# Side-chain replacements in a minibinder against an HTH merR-type domain

The target is an HTH merR-type domain-containing protein from Candidatus Roizmanbacteria.

Target sequence: MSDKPKNQPSVSLDNLPDLMTIKEVSHLLRVSPLTIKRWGKKGKLPAIRINSRGDRRYKKEVILRLLGEEKKEE

Starting binder sequence: SEEEEEEEEEEAAAEAEEKNPEFARLADMNMDLIGYILRLGRRLGRLSRSEMFRILDRNREAQRSIEGLRRSRRELRRLARRLEAEAQ

The two are predicted to dock like this:
Amino acid sequence: MSDKPKNQPSVSLDNLPDLMTIKEVSHLLRVSPLTIKRWGKKGKLPAIRINSRGDRRYKKEVILRLLGEEKKEE
Amino acid sequence: SEEEEEEEEEEAAAEAEEKNPEFARLADMNMDLIGYILRLGRRLGRLSRSEMFRILDRNREAQRSIEGLRRSRRELRRLARRLEAEAQ
């Protein structure tokens, strides 16, 4: 029985895509895209490059961890 | 493009603030404080997600200048101390 009757859906944070764009991260965290890119260079918020053009995506889990919203602590 | 000089002045000031090492350091410190506050406030059952976004919005406004970041840091430190006192 590995059912996980877990967290009920929250309105905003549970509706985030698993991979967020820089605009979505900027809107959520209320910081400029320049700050987000700086954090990526520092390793604080690593970006995933999803195509040859180098478009950036950010894992929702990392974003939530920065906000102290990580819930899967065992 | 037509009012380019006025926009250039505002853009240059904003970019200089972003590239200033003190600005970057303060911005990072404020976000670290916010993360701490959110984590602690959640443990105490005191902070809603609406309040989290209000804190983030205030930090966004503070990022207009180094002085704004310094004021926000003082407010955030005061809030953290209040939460710490409640945790004791």
């Amino acid at each position: 029985m590995s059912d996980k009757p877990k967290n009920q859906p929250s309105v905003s944070l549970d509706n985030l895509p698993d991979l967020m764009t820089i605009k979505e991260v900027s809107h959520l965290l209320r910081v400029s895209p320049l700050t987000i890119k700086r954090w990526g260079k520092k390793g604080k918020l690593p970006a995933i490059r999803i195509n040859s053009r180098g478009d950036r995506r950010y894992k929702k889990e990392v974003i939530l961890r920065l906000l102290g919203e990580e819930k899967k602590e065992e | 493009s037509e009012e380019e000089e006025e926009e250039e002045e505002e853009e240059a000031a904003a970019e200089a603030e972003e590239k200033n090492p003190e600005f970057a350091r303060l911005a990072d410190m404020n976000m670290d404080l916010i993360g701490y506050i959110l984590r602690l406030g959640r443990r105490l059952g005191r902070l809603s997600r609406s309040e989290m976004f209000r804190i983030l919005d205030r930090n966004r406004e503070a990022q207009r200048s180094i002085e704004g970041l310094r004021r926000s840091r003082r407010e955030l430190r005061r809030l953290a101390r209040r939460l710490e006192a409640e945790a004791q």

All structures and binding effects described here are computed, and none is measured experimentally.

## Binder helices 1 and 2

A27I, in helix 2, makes the starting design a better predicted binder. A27 only grazes target R38, and I27 lies just as lightly against target T35. The larger hydrophobic side chain may fill space at the interface, but these contacts do little to explain the gain. This mutant becomes the baseline, the best design so far and the one on which further replacements are made.

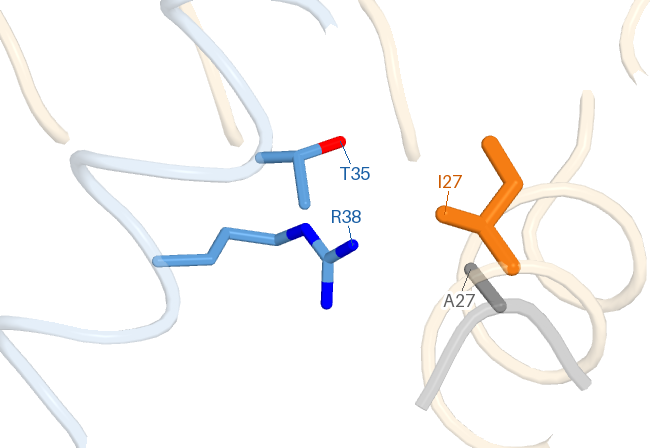
A27I near target T35 and R38, with the old side chain in gray, the new one in orange and target residues in blue. In every panel, a dashed line is a polar contact in that particular model; a bond that most other predictions lack is treated as absent in the text.

E10F, in helix 1, leaves predicted binding essentially unchanged. E10 has no stable partner, whereas F10 rests on target P33, and binder E17 now meets target L34. Aromatic rings often pair well with proline, but the added contact brings no clear benefit, and E10 stays.

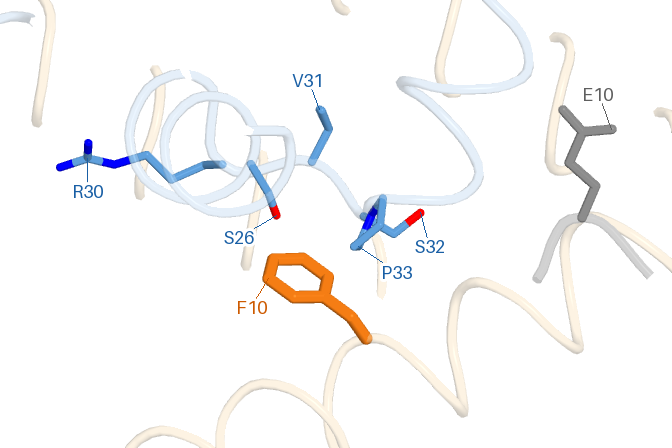
E10F with target S26 and R30 to P33.

With R42Y, in helix 2, the binder is about as likely to bind, by the model. R42 lies against target E69 and forms a salt bridge with it. Y42 hydrogen-bonds to E69 and covers both it and target G68, while binder M31 loses target V31. The gains and losses may cancel, and the baseline keeps R42.

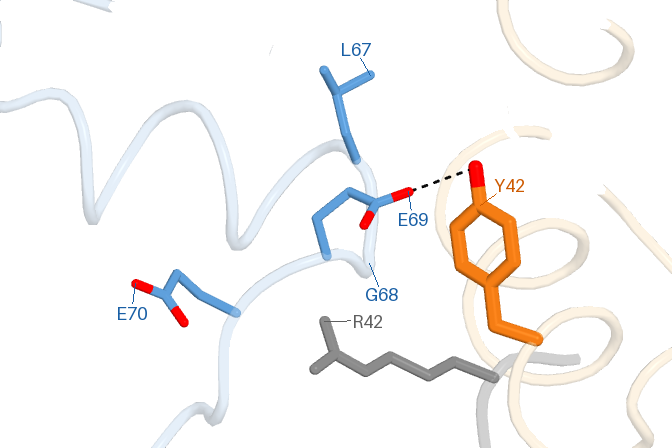
R42Y beside target L67 to E70.

The helix 1 mutant E9Q is neither a better nor a poorer predicted binder. Neither side chain engages the target consistently, so removing the charge breaks no interaction. It is not carried forward.

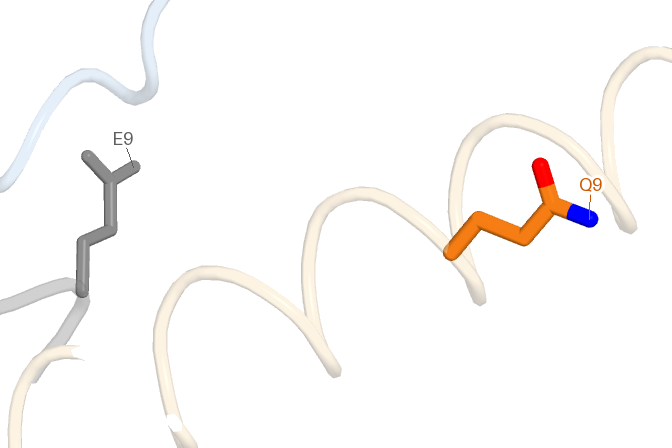
E9Q, with no target residue close enough to draw.

## Helix 3 and the neighboring helices

The double mutant L56W/R60E, in helix 3, is far less likely to bind, by the model. In the baseline, L56 sits against target R30 and L67, and R60 also leans on target R30. The mutant cannot be placed reliably, so its contacts are unknown. Tryptophan may be too bulky, or the charge reversal may be costly, but the effects cannot be separated. Both replacements are dropped.

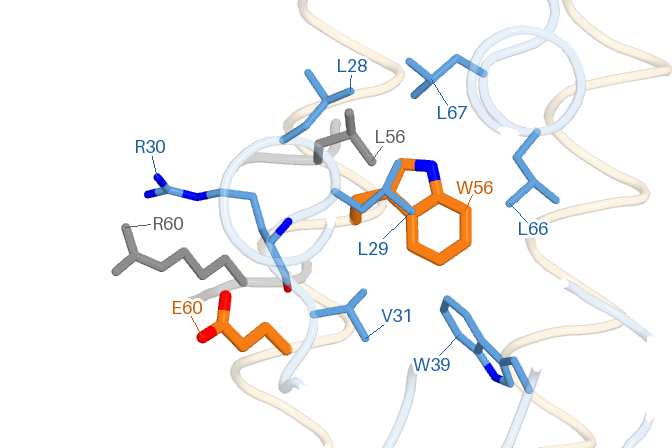
L56W and R60E with target L28 to V31, W39, L66 and L67.

E2W has no appreciable effect on predicted binding. At this end of helix 1, even a large indole ring finds no lasting contact with the target, just as the glutamate finds none. E2 is retained.

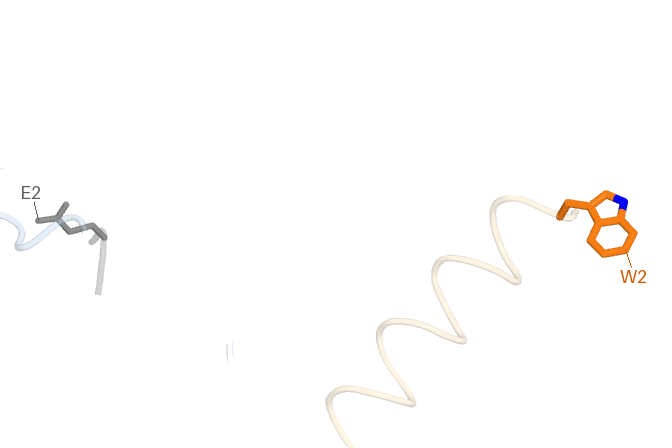
E2W, with no target residue within drawing distance.

A24S in helix 2, combined with F53Y in helix 3, is predicted to bind about as tightly as the baseline. Like the alanine, S24 merely brushes target R38. F53 nestles against target L13, L28 and R30, while Y53 touches these, and target V11 and S12, only lightly. The hydroxyl may suit this largely nonpolar patch less well, though the pair shows no net penalty. Neither replacement is kept.

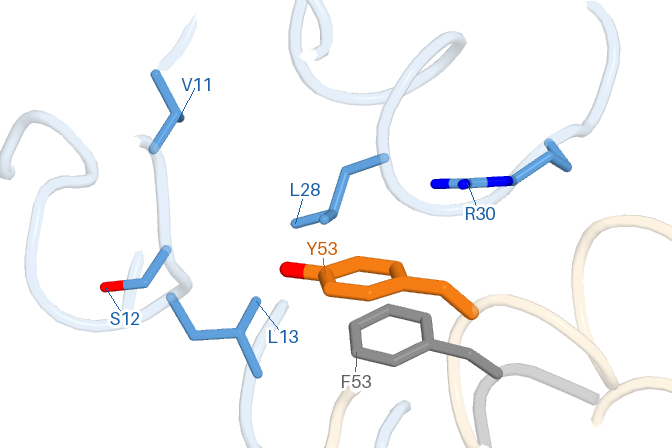
F53Y among target V11, S12, L13, L28 and R30.

E10Y with A24L also gives a comparable predicted binder. Y10 reaches target P33, which the glutamate does not, and the longer L24 turns a glancing contact with target R38 into proper packing. Extra contact at these sites is apparently not enough, and the baseline stands.

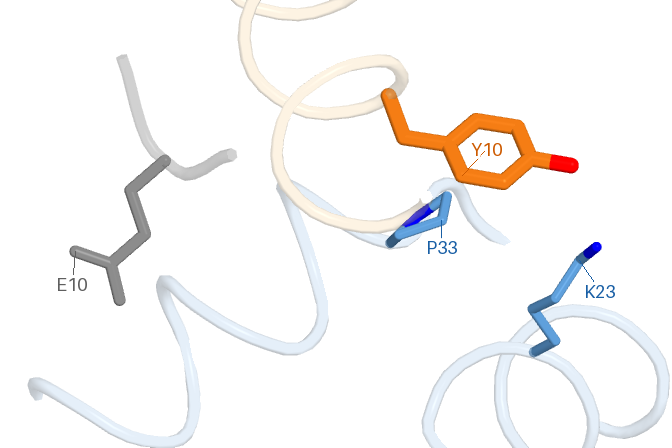
E10Y near target K23 and P33.

G35E in helix 2, together with L56Y in helix 3, is predicted to bind much more weakly. G35 just reaches target L66, whereas E35 forms a salt bridge with target K44. Y56 keeps the leucine's partners, target R30 and L67, and adds target L29, but the binder shifts position. Both mutants with an aromatic residue at 56 fare badly, which suggests limited room there. Each carries a second replacement, however, and filling the space beside G35 could also be responsible. The pair is discarded.

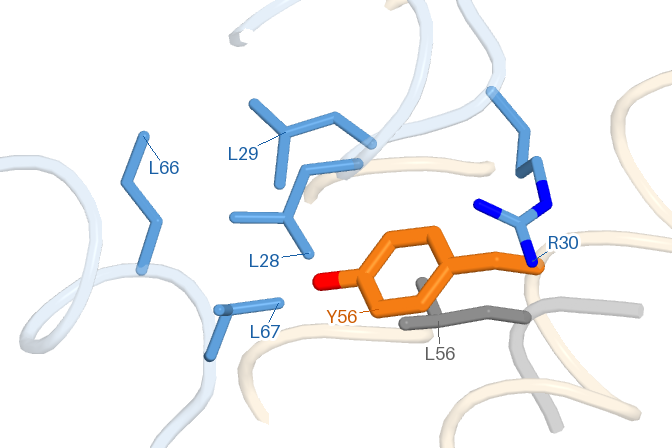
L56Y with target L28 to R30, L66 and L67.

## The N-terminal part of helix 1

E6R makes the binder no more or less likely to bind, by the model. Neither residue holds a target contact, which probably explains why reversing the charge matters so little. E6 remains.

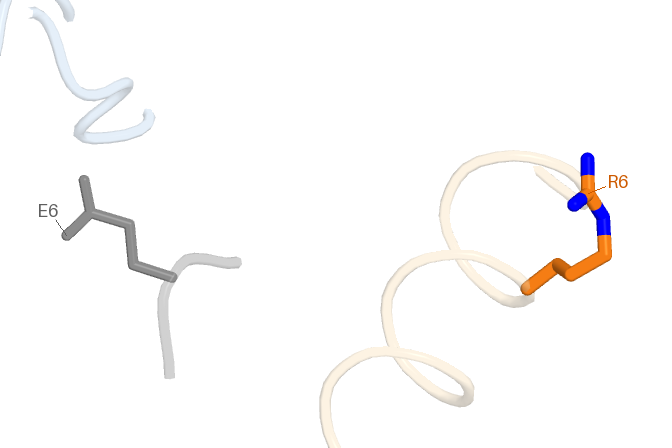
E6R, with no target residue near enough to show.

Predicted binding is likewise indifferent to E9A. Alanine favors helices, but like glutamate and glutamine here it has no steady partner on the target. The replacement is set aside.

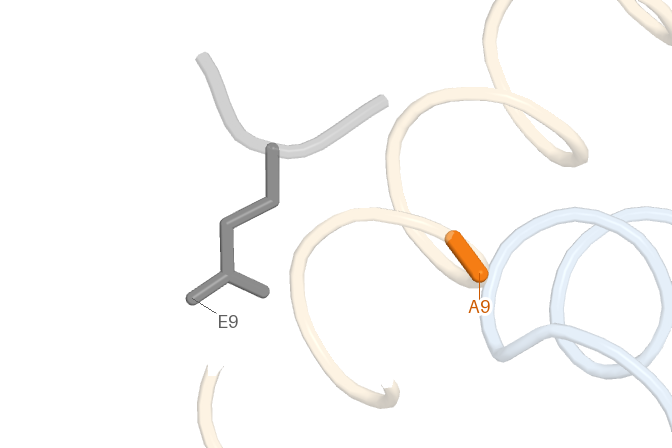
E9A, with no target residue in drawing range.

The A16V mutant matches the baseline as a predicted binder. Neither alanine nor the larger, branched valine settles against the target, so the added hydrophobic surface seems to go unused. A16 is kept.

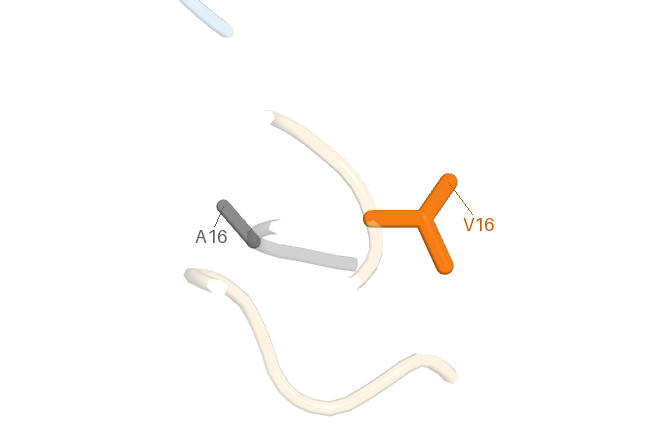
A16V, with no target residue close enough to include.

## Helix 2 and the adjoining face of helix 1

L38V, in helix 2, is predicted to bind more tightly. L38 rests on target L67, while the shorter V38 meets target L67, G68 and E69 as the binder repositions. Binder M52 gains contact with target E69, and binder M31 loses target V31. A smaller hydrophobic side chain plausibly lets the helix settle closer to this target loop. The baseline now carries A27I and L38V.

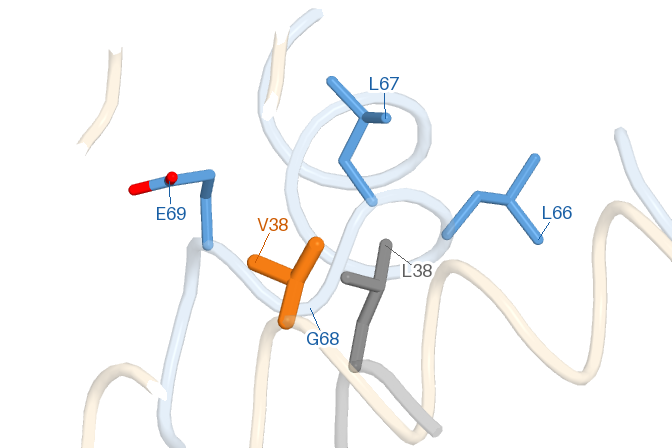
L38V against target L66 to E69.

On this baseline, E3A leaves the predicted strength of binding where it was. The modelled pose moves, but neither residue at this helix 1 position has a persistent target contact. It is not adopted.

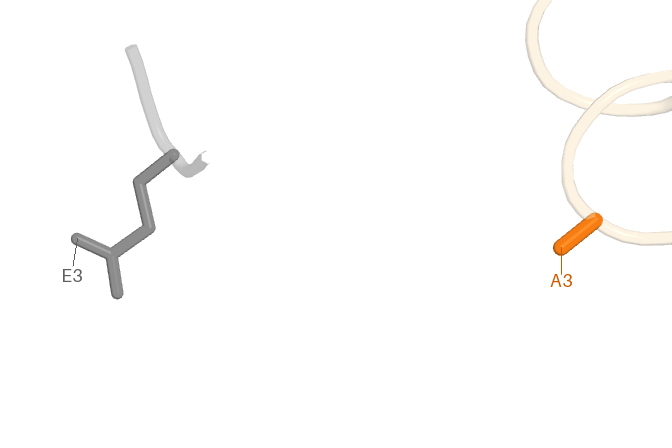
E3A, with no target residue near enough to draw.

E10F, now in the presence of V38, is again an equivalent predicted binder. In a shifted pose, the previously unengaged position lies against target S32 and P33, and binder A14 meets target L34. As before, the ring finds a surface without a clear advantage, and the baseline is unchanged.

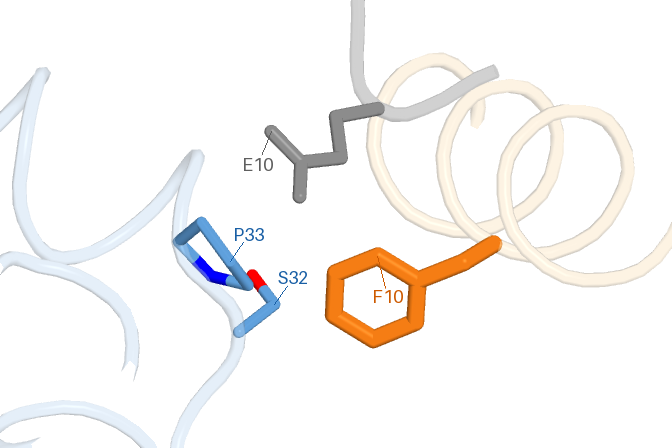
E10F beside target S32 and P33.

The helix 2 pair D28Y/D32E is about as likely to bind as the baseline, by the model. D28 forms salt bridges with target R38 and K42 and both hydrogen-bonds to and rests on target W39. Y28 trades these polar bonds for packing against target W39, K44 and L66. D32 has a salt bridge to target K44, whereas E32 only skims target L66. As the pose changes, binder A24 gains a backbone hydrogen bond with target W39, and binder I27 settles on target V31 and T35. These gains may offset the lost charge pairs. The mutant is not retained.

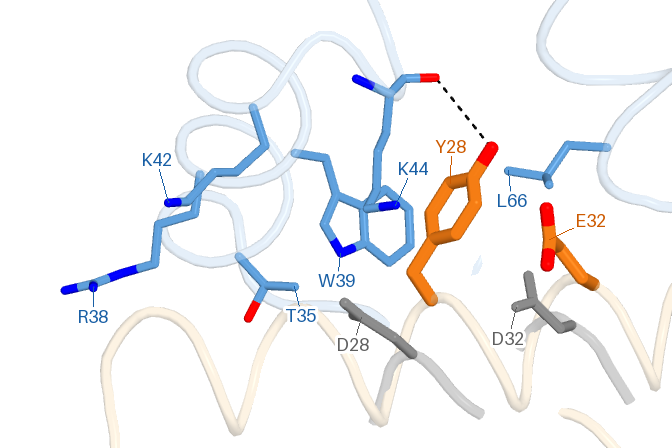
D28Y and D32E with target T35, R38, W39, K42, K44 and L66.

D28Y alone yields a poorer predicted binder. Y28 contacts target W39 and K44 but again gives up the aspartate's polar bonds. The binder shifts, its D32 loses the bridge to target K44, and its M52 leaves target L67. Backbone hydrogen bonds appear between binder E18 and target R38 and between binder A24 and target W39, and binder I27 meets target V31, apparently without making up the loss. This basic patch seems to favor aspartate, although the preceding mutant suggests that E32 can compensate for tyrosine. D28 stays.

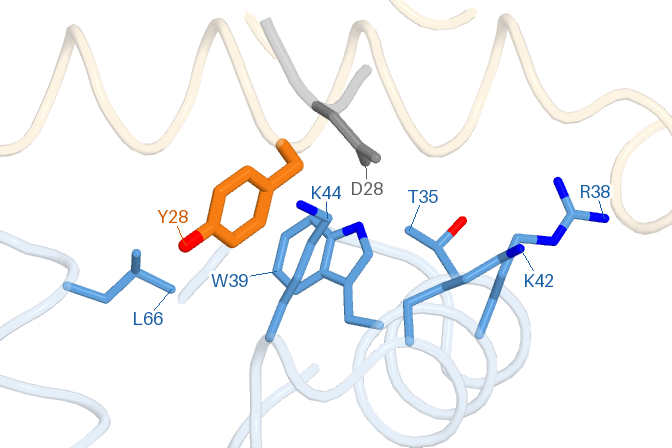
D28Y with target T35, R38, W39, K42, K44 and L66.

Combining E10F with E17M in helix 1 makes the design more likely to bind, by the model. Neither glutamate has a regular partner in the baseline. In the rearranged pose, F10 lies on target R30 and V31, binder E11 meets target P33, and binder M52 loses target L67. M17 has no steady target contact. Because E10F alone is neutral, M17 appears to contribute, by itself or together with F10, though the contacts do not show how. Both replacements are kept.

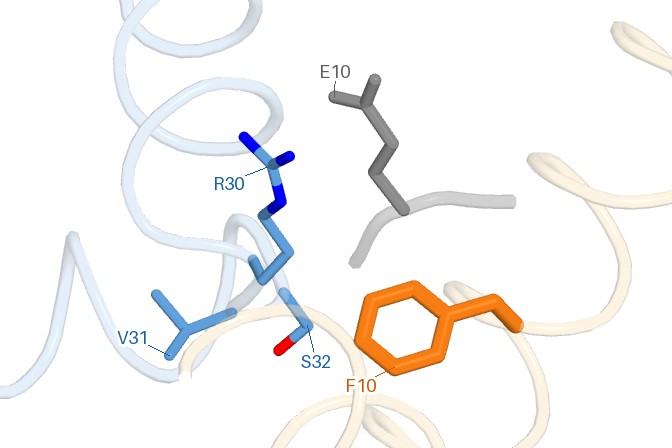
E10F beside target R30, V31 and S32.

## The resulting interface

The best design carries E10F, E17M, A27I and L38V. It is a far better predicted binder than the starting design, and its interface is modelled with confidence.

Final binder sequence: SEEEEEEEEFEAAAEAMEKNPEFARLIDMNMDLIGYIVRLGRRLGRLSRSEMFRILDRNREAQRSIEGLRRSRRELRRLARRLEAEAQ

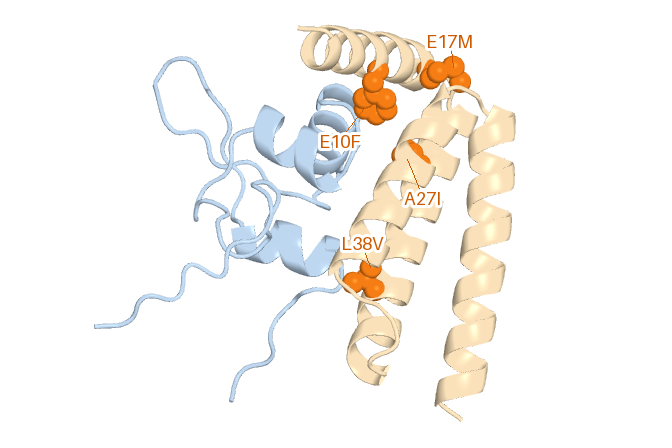
The final complex, with the target in pale blue, the binder in pale orange and side chains that differ from the start as orange spheres.

Against this target, the predictions favor acidic residues facing its basic patch. Binder D28 pairs with target R38 and K42 and hydrogen-bonds to target W39, with binder E18 also bridging to R38 and binder D32 to target K44. Binder R42 and R49 supply the opposite charge to target E69, with R49 also reaching target D14, although tyrosine is tolerated at 42.

Among nonpolar side chains, the predictions favor isoleucine over alanine at binder position 27, finally seated on target V31, and valine over leucine at 38, against target L67 to E69. Binder M31 covers target L29, V31 and W39. In helix 3, M52, F53 and L56 together span target L13, L28, R30 and L67, and D57 forms a salt bridge with R30. Phenylalanine at 10 helps only when accompanied by M17.

The predictions argue against tyrosine at 28 on its own and against the pairs L56W/R60E and G35E/L56Y, making large aromatics at 56 a likely risk. The replacements tried at binder positions 2, 3, 6, 9 and 16, which lack steady target contacts, offer no predicted gain.